# Substitutions in a minibinder against a DUF86 domain-containing protein

Target, from Alphaproteobacteria: MVRDARPVATEILTRIEKLKRLRSAGPLDVSIGSDTRDIVERCIEVISEASRRLPEGLKAQHPEVPWRNVADIGNVLRHHYDGVIEPVLTDVVLYQIDVLERAVQRILLDLNRE

Starting 67-residue minibinder: DRFRRVLAQLGRWARQSPEFRRALAEALFGGNFERLWAAYREMSAGLDEPLSRAELRAVIDRLLASQ

The predicted pose of the binder on its target:
């Protein structure tokens, strides 16, 4: 049950901040079995699930985010197609989360003014 | 299994080419299939049986729909 989107937006941002800390800490090792891989997978799964709980009206205000792909990426992770997953996770943490972060920050700012 | 062979090849190219890695990630997480298709055409130019655009789309859709 989500009647207030602020906790959902905050959860997304909290997980993005953790990914950004990993990004800044040094070489990113997302090989299967590494602690970093487990943290990245968990963060992305939480982000994906939380994005599905954001109100559609708020998501519609941010078409720059591919909300369907964000919602679906957890499916890719759960099946561990590692020939593909490791390089994709690397790129997501390095570059792709920034668009999502900016949109969710704006959502949270707008919600705090209401 | 053709699906798994395709995935393995996409993964190899993503490890070899930062540009292909970015295109693959943009298709899966960023919603930009057309960038991946353009990159795939370049990387697959020497293959005997490259995927068509529709076949590559189906692979990506299958990955995203997997449970």
């Amino acid at each position: 049950m989500v009647r207030d989107a602020r906790p959902v937006a905050t959860e997304i941002l909290t997980r993005i901040e953790k990914l950004k800390r990993l990004r800044s800490a040094g070489p990113l090792d997302v090989s299967i079995g590494s602690d970093t891989r487990d943290i990245v997978e968990r963060c992305i799964e939480v982000i994906s699930e939380a994005s599905r709980r954001l109100p559609e009206g708020l998501k519609a205000q941010h078409p720059e985010v591919p909300w369907r792909n964000v919602a679906d990426i957890g499916n890719v992770l759960r099946h561990h197609y590692d020939g593909v997953i490791e390089p994709v996770l690397t790129d997501v943490v390095l570059y792709q989360i920034d668009v999502l972060e900016r949109a969710v920050q704006r959502i949270l700012l707008d919600l705090n003014r209401e | 299994d053709r699906f798994r062979r395709v995935l393995a090849q996409l993964g190899r190219w993503a490890r070899q080419s930062p540009e292909f890695r970015r295109a693959l990630a943009e298709a899966l997480f960023g919603g930009n299939f057309e960038r991946l298709w353009a990159a795939y055409r370049e990387m697959s130019a020497g293959l005997d049986e490259p995927l068509s655009r529709a076949e590559l789309r189906a692979v990506i859709d299958r990955l995203l729909a997997s449970q």

The site is mostly helical. Binder helix 2 lies against target N69, V70, I73 and the stretch from P87 to Q96, while helices 1 and 4 meet the region around Y81. Residues cited with numbers of 69 or above belong to the target, and lower numbers to the binder.

All structures and binding effects are computed and would need testing by experiment. Each mutant is compared with the baseline, the best design up to that point.

## 1. A25S

Predicted binding for A25S is stronger than for the starting design. Alanine in helix 2 packs against target V88 and D91. Serine gives up V88 but hydrogen-bonds to D91 and Q96, suggesting that its hydroxyl suits these polar neighbours. A25S enters the baseline.

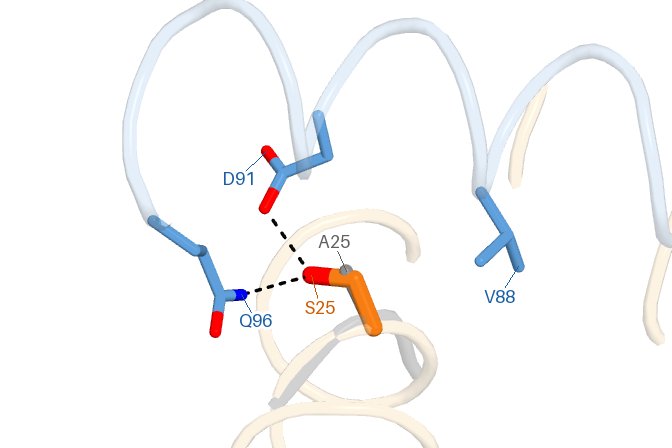
A25S with target V88, D91 and Q96 in blue, the old side chain in gray and the new one in orange. In every panel, a dashed line is a polar contact in that particular model; only those that persist from model to model count as bonds in the text.

## 2. R22M, L28D

The prediction for R22M with L28D is that binding falls sharply. No reliable complex emerges. Methionine cannot keep R22's salt bridge to target D91, and aspartate puts a charge where L28 meets hydrophobic V88. Either could be responsible, and both are discarded.

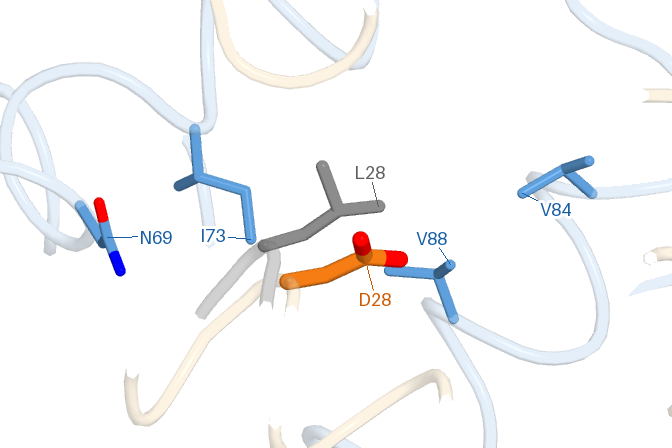
L28D with target N69, I73, V84 and V88.

## 3. E26R

E26R likely makes the binder looser than the baseline. Glutamate grazes target Q96, whereas arginine grazes D91 and Y95. L24 and L28 lose their packing on V88, and A27 its backbone hydrogen bond to N69, so the long cationic side chain may unsettle helix 2. E26 stays.

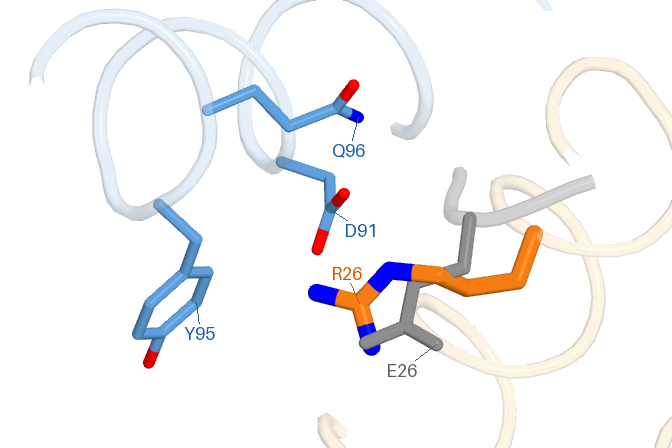
E26R with target D91, Y95 and Q96.

## 4. R21G, L24A, L28A

Once R21G, L24A and L28A are introduced, predicted binding becomes much weaker. The binder has no dependable placement. These truncations remove side chains that cover target P87 and V88 and pair with D91, probably stripping too much from helix 2. None is kept.

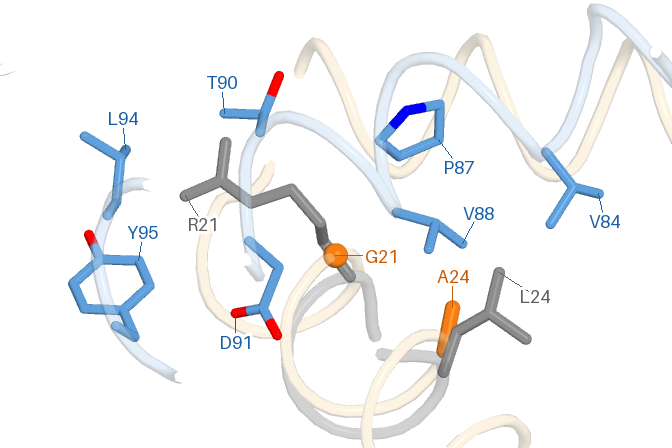
R21G and L24A with target residues including P87, V88 and D91.

## 5. F3W, F29T, L64I

Modelled binding for F3W, F29T and L64I together is far below the baseline. The complex is too uncertain to interpret. In the baseline, F3 rests on target Y81, L64 on D72, and F29 on V70, I73, V92 and Q96. Losing that broad aromatic contact is a plausible, though unisolated, cause. All are dropped.

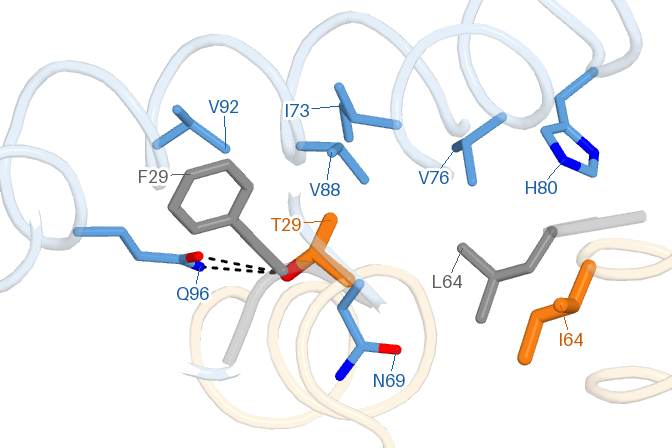
F29T and L64I with target residues including I73, V76, V92 and Q96.

## 6. A27M, L64K

For A27M with L64K, the computed call is that binding goes down. Lysine in helix 4 trades leucine's contacts with target D72 and N75 for packing on V76 and a hydrogen bond to N69. Positions 27 and 28 both lose their backbone hydrogen bonds to N69, which may outweigh that gain. The baseline stands.

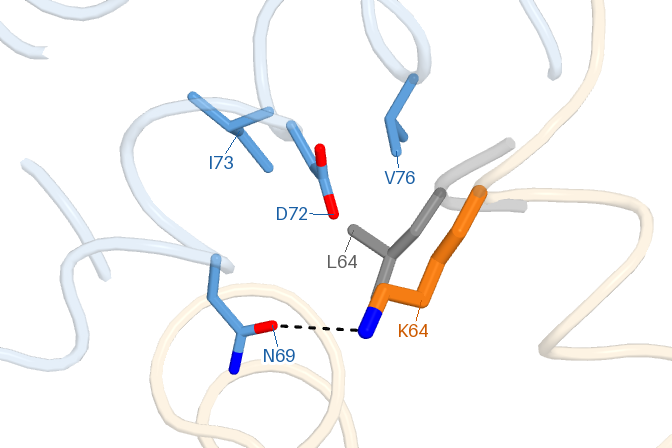
L64K with target N69, D72, I73 and V76.

## 7. E26Y, F29M, L63W

E26Y, F29M and L63W together likely give a much looser binder. No trustworthy arrangement is found. Flexible methionine may not replace the flat F29 ring, or the new aromatics may crowd target Q96 and Y81. The mutant is set aside.

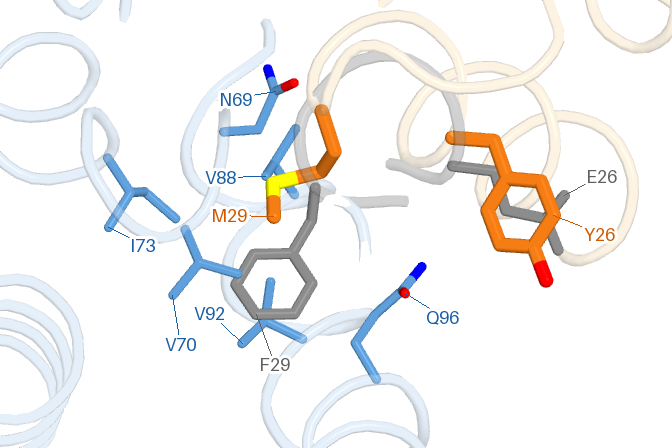
F29M and E26Y with target residues including V70, I73, V92 and Q96.

## 8. R22Y, A27S

With R22Y and A27S, the binder is predicted to weaken. S27 preserves the backbone hydrogen bond to target N69. Tyrosine still packs on Y95, but a backbone hydrogen bond replaces the salt bridge to D91, and S25 also loses its bond to D91. Poorer pairing with this carboxylate may be the cost. Neither is retained.

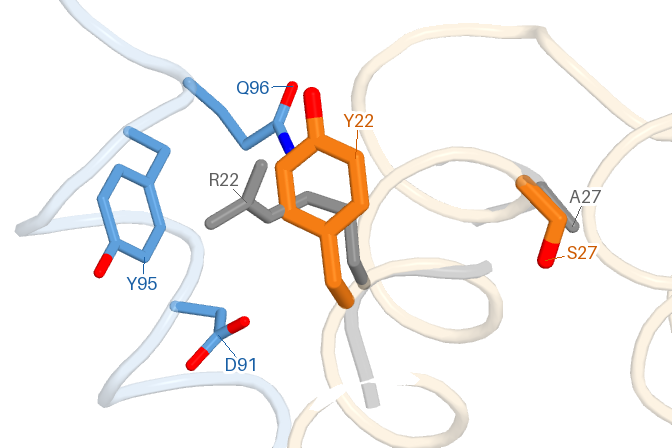
R22Y and A27S with target D91, Y95 and Q96.

## 9. R22M, L64F

Predicted binding for R22M with L64F is lower than the baseline. Methionine hardly reaches target D91. Phenylalanine adds packing on I73 and V76, while F29 shifts from Q96 to V88. Both substitutions are rejected. Because a complex still forms with R22M here, L28D is the likelier disruptor in mutant 2.

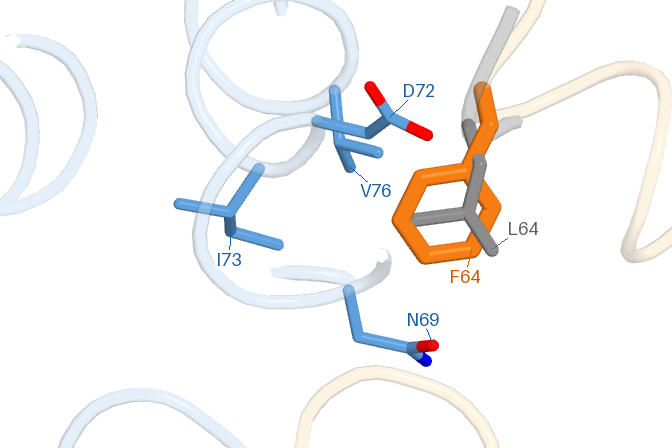
L64F with target N69, D72, I73 and V76.

## 10. F29E, L63A

The forecast for F29E with L63A is a steep drop in binding. No credible complex results. Glutamate would bring a charge against target V70, I73 and V92, and alanine shortens the side chain resting on Y81. Both changes plausibly hurt, and neither is kept.

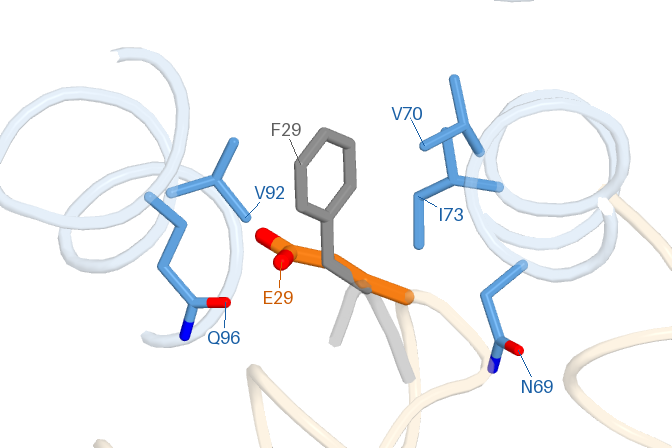
F29E, overlaid on the baseline's pose, with target N69, V70, I73, V92 and Q96.

## 11. R22H, L63M

R22H with L63M likely makes a tighter binder. Histidine replaces the salt bridge to target D91 with a hydrogen bond, so a charge pair appears dispensable here. Methionine extends leucine's packing on Y81 to V76 and V84, although L7 loses V84. Its flexibility may suit this hydrophobic patch, but the credit cannot be divided. Both join the baseline.

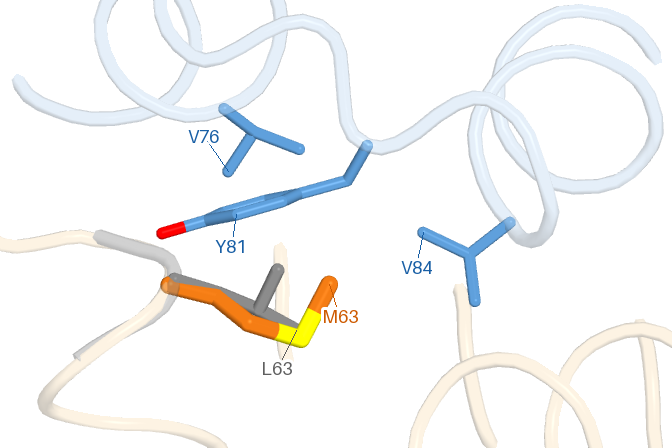
L63M with target V76, Y81 and V84.

## 12. E26Q, L64A

Once E26Q and L64A are introduced, modelled binding tightens. Glutamine turns a glancing contact with target Q96 into a hydrogen bond, and the S25 backbone also bonds to Q96. Alanine keeps the backbone bond to N75 but gives up D72 and V76, and L28 loses its bond to N69. Better pairing with Q96 or less bulk in helix 4 may explain the gain. Both carry forward.

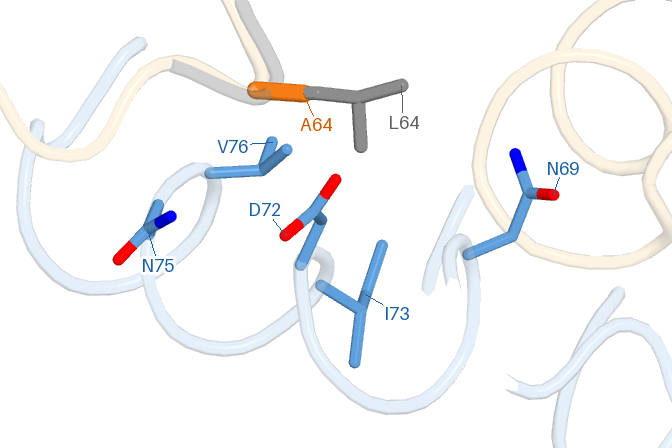
L64A with target N69, D72, I73, N75 and V76.

## 13. A64I

Binding for A64I is predicted to be weaker than the baseline. Isoleucine restores packing on target D72 and V76, and L28 regains its bond to N69, so the contacts do not explain the decline. A β-branched residue may fit this helix position poorly. A64 remains.

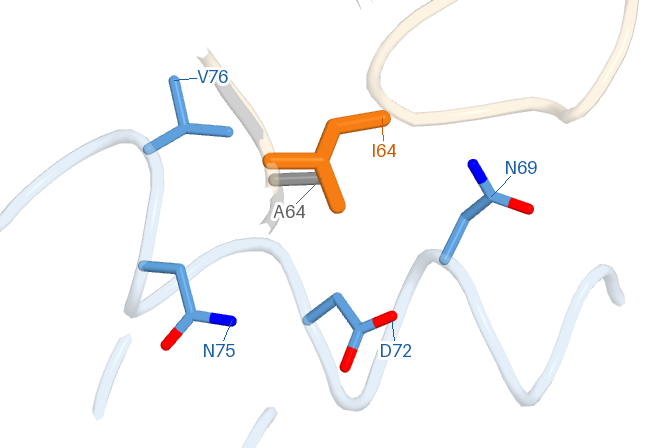
A64I with target N69, D72, N75 and V76.

## 14. L24Y

The computed call for L24Y is that binding stays about flat. Tyrosine packs on target V88 as leucine does, suggesting room for a ring. R15 gains a salt bridge to E86, while M63 loses V84. The baseline keeps L24.

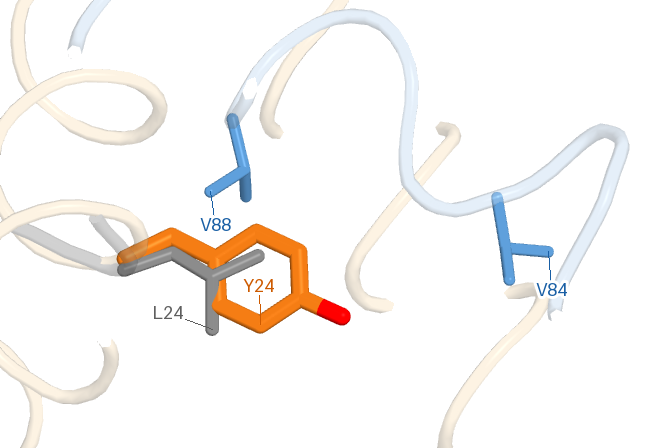
L24Y with target V84 and V88.

## 15. A27T, F29S

A27T with F29S likely leaves the binder far looser. Its placement becomes unreliable. Threonine adds branching beside target N69, and serine is too small and polar to cover V70, I73 and V92. This pair, also discarded, again points to F29.

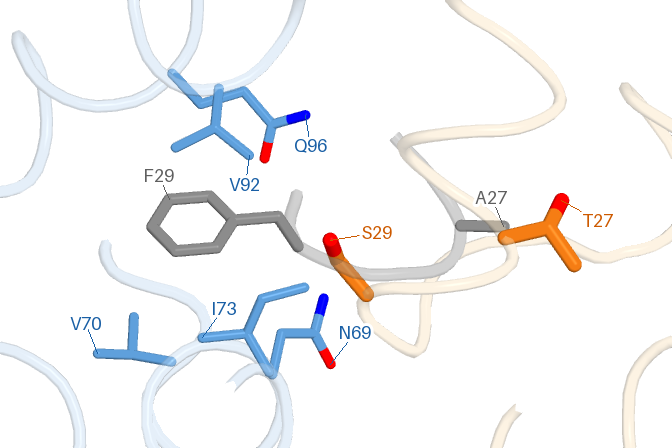
F29S and A27T with target N69, V70, I73, V92 and Q96.

## 16. G11A, R62E

With G11A and R62E, expected binding weakens. Alanine in helix 1 packs on target G83 and V84, which glycine only skims. Position 62 stays marginal to H79 and Y81 despite its charge reversal. The contacts give no clear cause, and both are dropped.

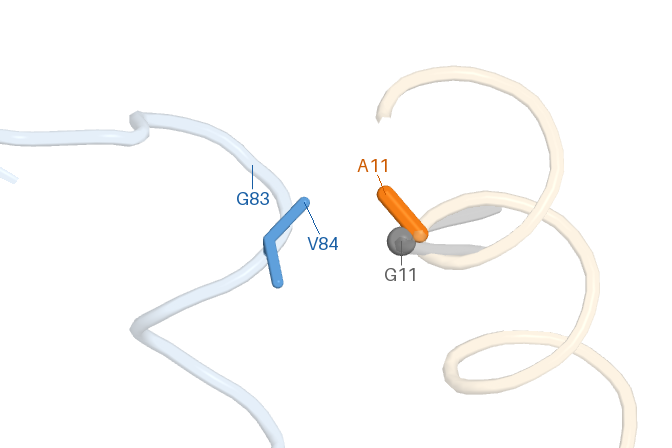
G11A with target G83 and V84.

## 17. R15H, S25G, R41Q

Predicted binding for R15H, S25G and R41Q together is higher than the baseline. Histidine exchanges arginine's hydrogen bond to the target G83 backbone for packing on P87. Glycine retains only the backbone bond to Q96, R21 moves from D91 to T90, and position 41 has no stable target contact. Given the polar contacts lost, the gain has no evident explanation. All three enter the baseline.

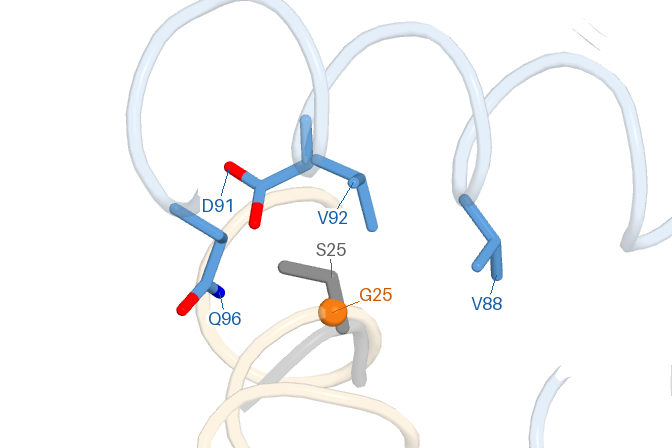
S25G with target V88, D91, V92 and Q96.

## 18. H15R, Q26E

The prediction for H15R with Q26E is essentially unchanged binding. Arginine leaves target P87 and recovers its bond to G83. Q26 only brushes D91 and Q96 in this baseline, and glutamate does likewise. Both positions seem tolerant of these exchanges, unless their effects cancel. H15 and Q26 stay.

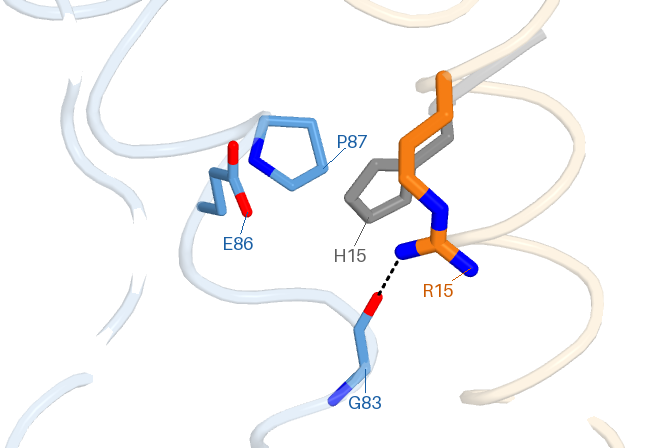
H15R with target G83, E86 and P87.

## 19. Q26S

Q26S likely makes the binder tighter than the baseline. Serine converts glutamine's marginal contact into a hydrogen bond with target Q96. Its short side chain may hold the hydroxyl in place at little cost in flexibility. Q26S is kept.

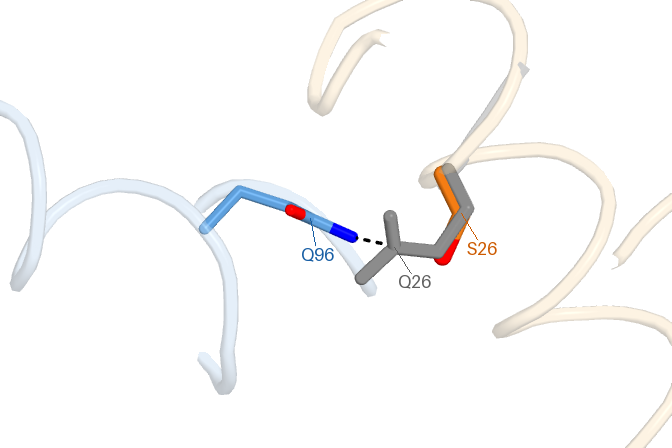
Q26S with target Q96.

## Final design

The best design is mutant 19: DRFRRVLAQLGRWAHQSPEFRHALGSALFGGNFERLWAAYQEMSAGLDEPLSRAELRAVIDRMAASQ

It carries R15H, R22H, A25G, E26S, R41Q, L63M and L64A relative to the start. It is predicted to bind much more strongly, with a confidently modelled interface.

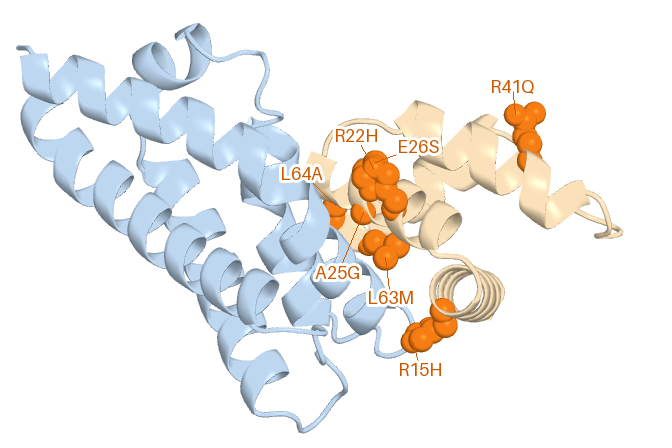
The final complex, with the target in pale blue, the binder in pale orange and the changed side chains as orange spheres.

## What the predictions favor

Binder helix 2 carries much of the interface. The predictions favor F29 against target V70, I73, V92 and Q96, and hydrophobic side chains against V88: leucine at 28, and leucine or tyrosine at 24. Every mutant replacing F29 or L28 loses a reliable complex, although each also carries other substitutions.

Near target D91 and Q96, compact residues are favored: histidine at 22, serine or glycine at 25, and serine at 26. The serine gains are each isolated by a single substitution. A27 supplies a backbone hydrogen bond to N69.

Elsewhere, the best design covers target P87 with A14, H15 and R21, and Y81 with F3, L7 and M63. Alanine suffices at 64, where the backbone bonds to N75.

The predictions argue against arginine at 26, isoleucine at 64 and, less directly, acidic residues at 28 or 29. Added packing alone does not ensure stronger predicted binding.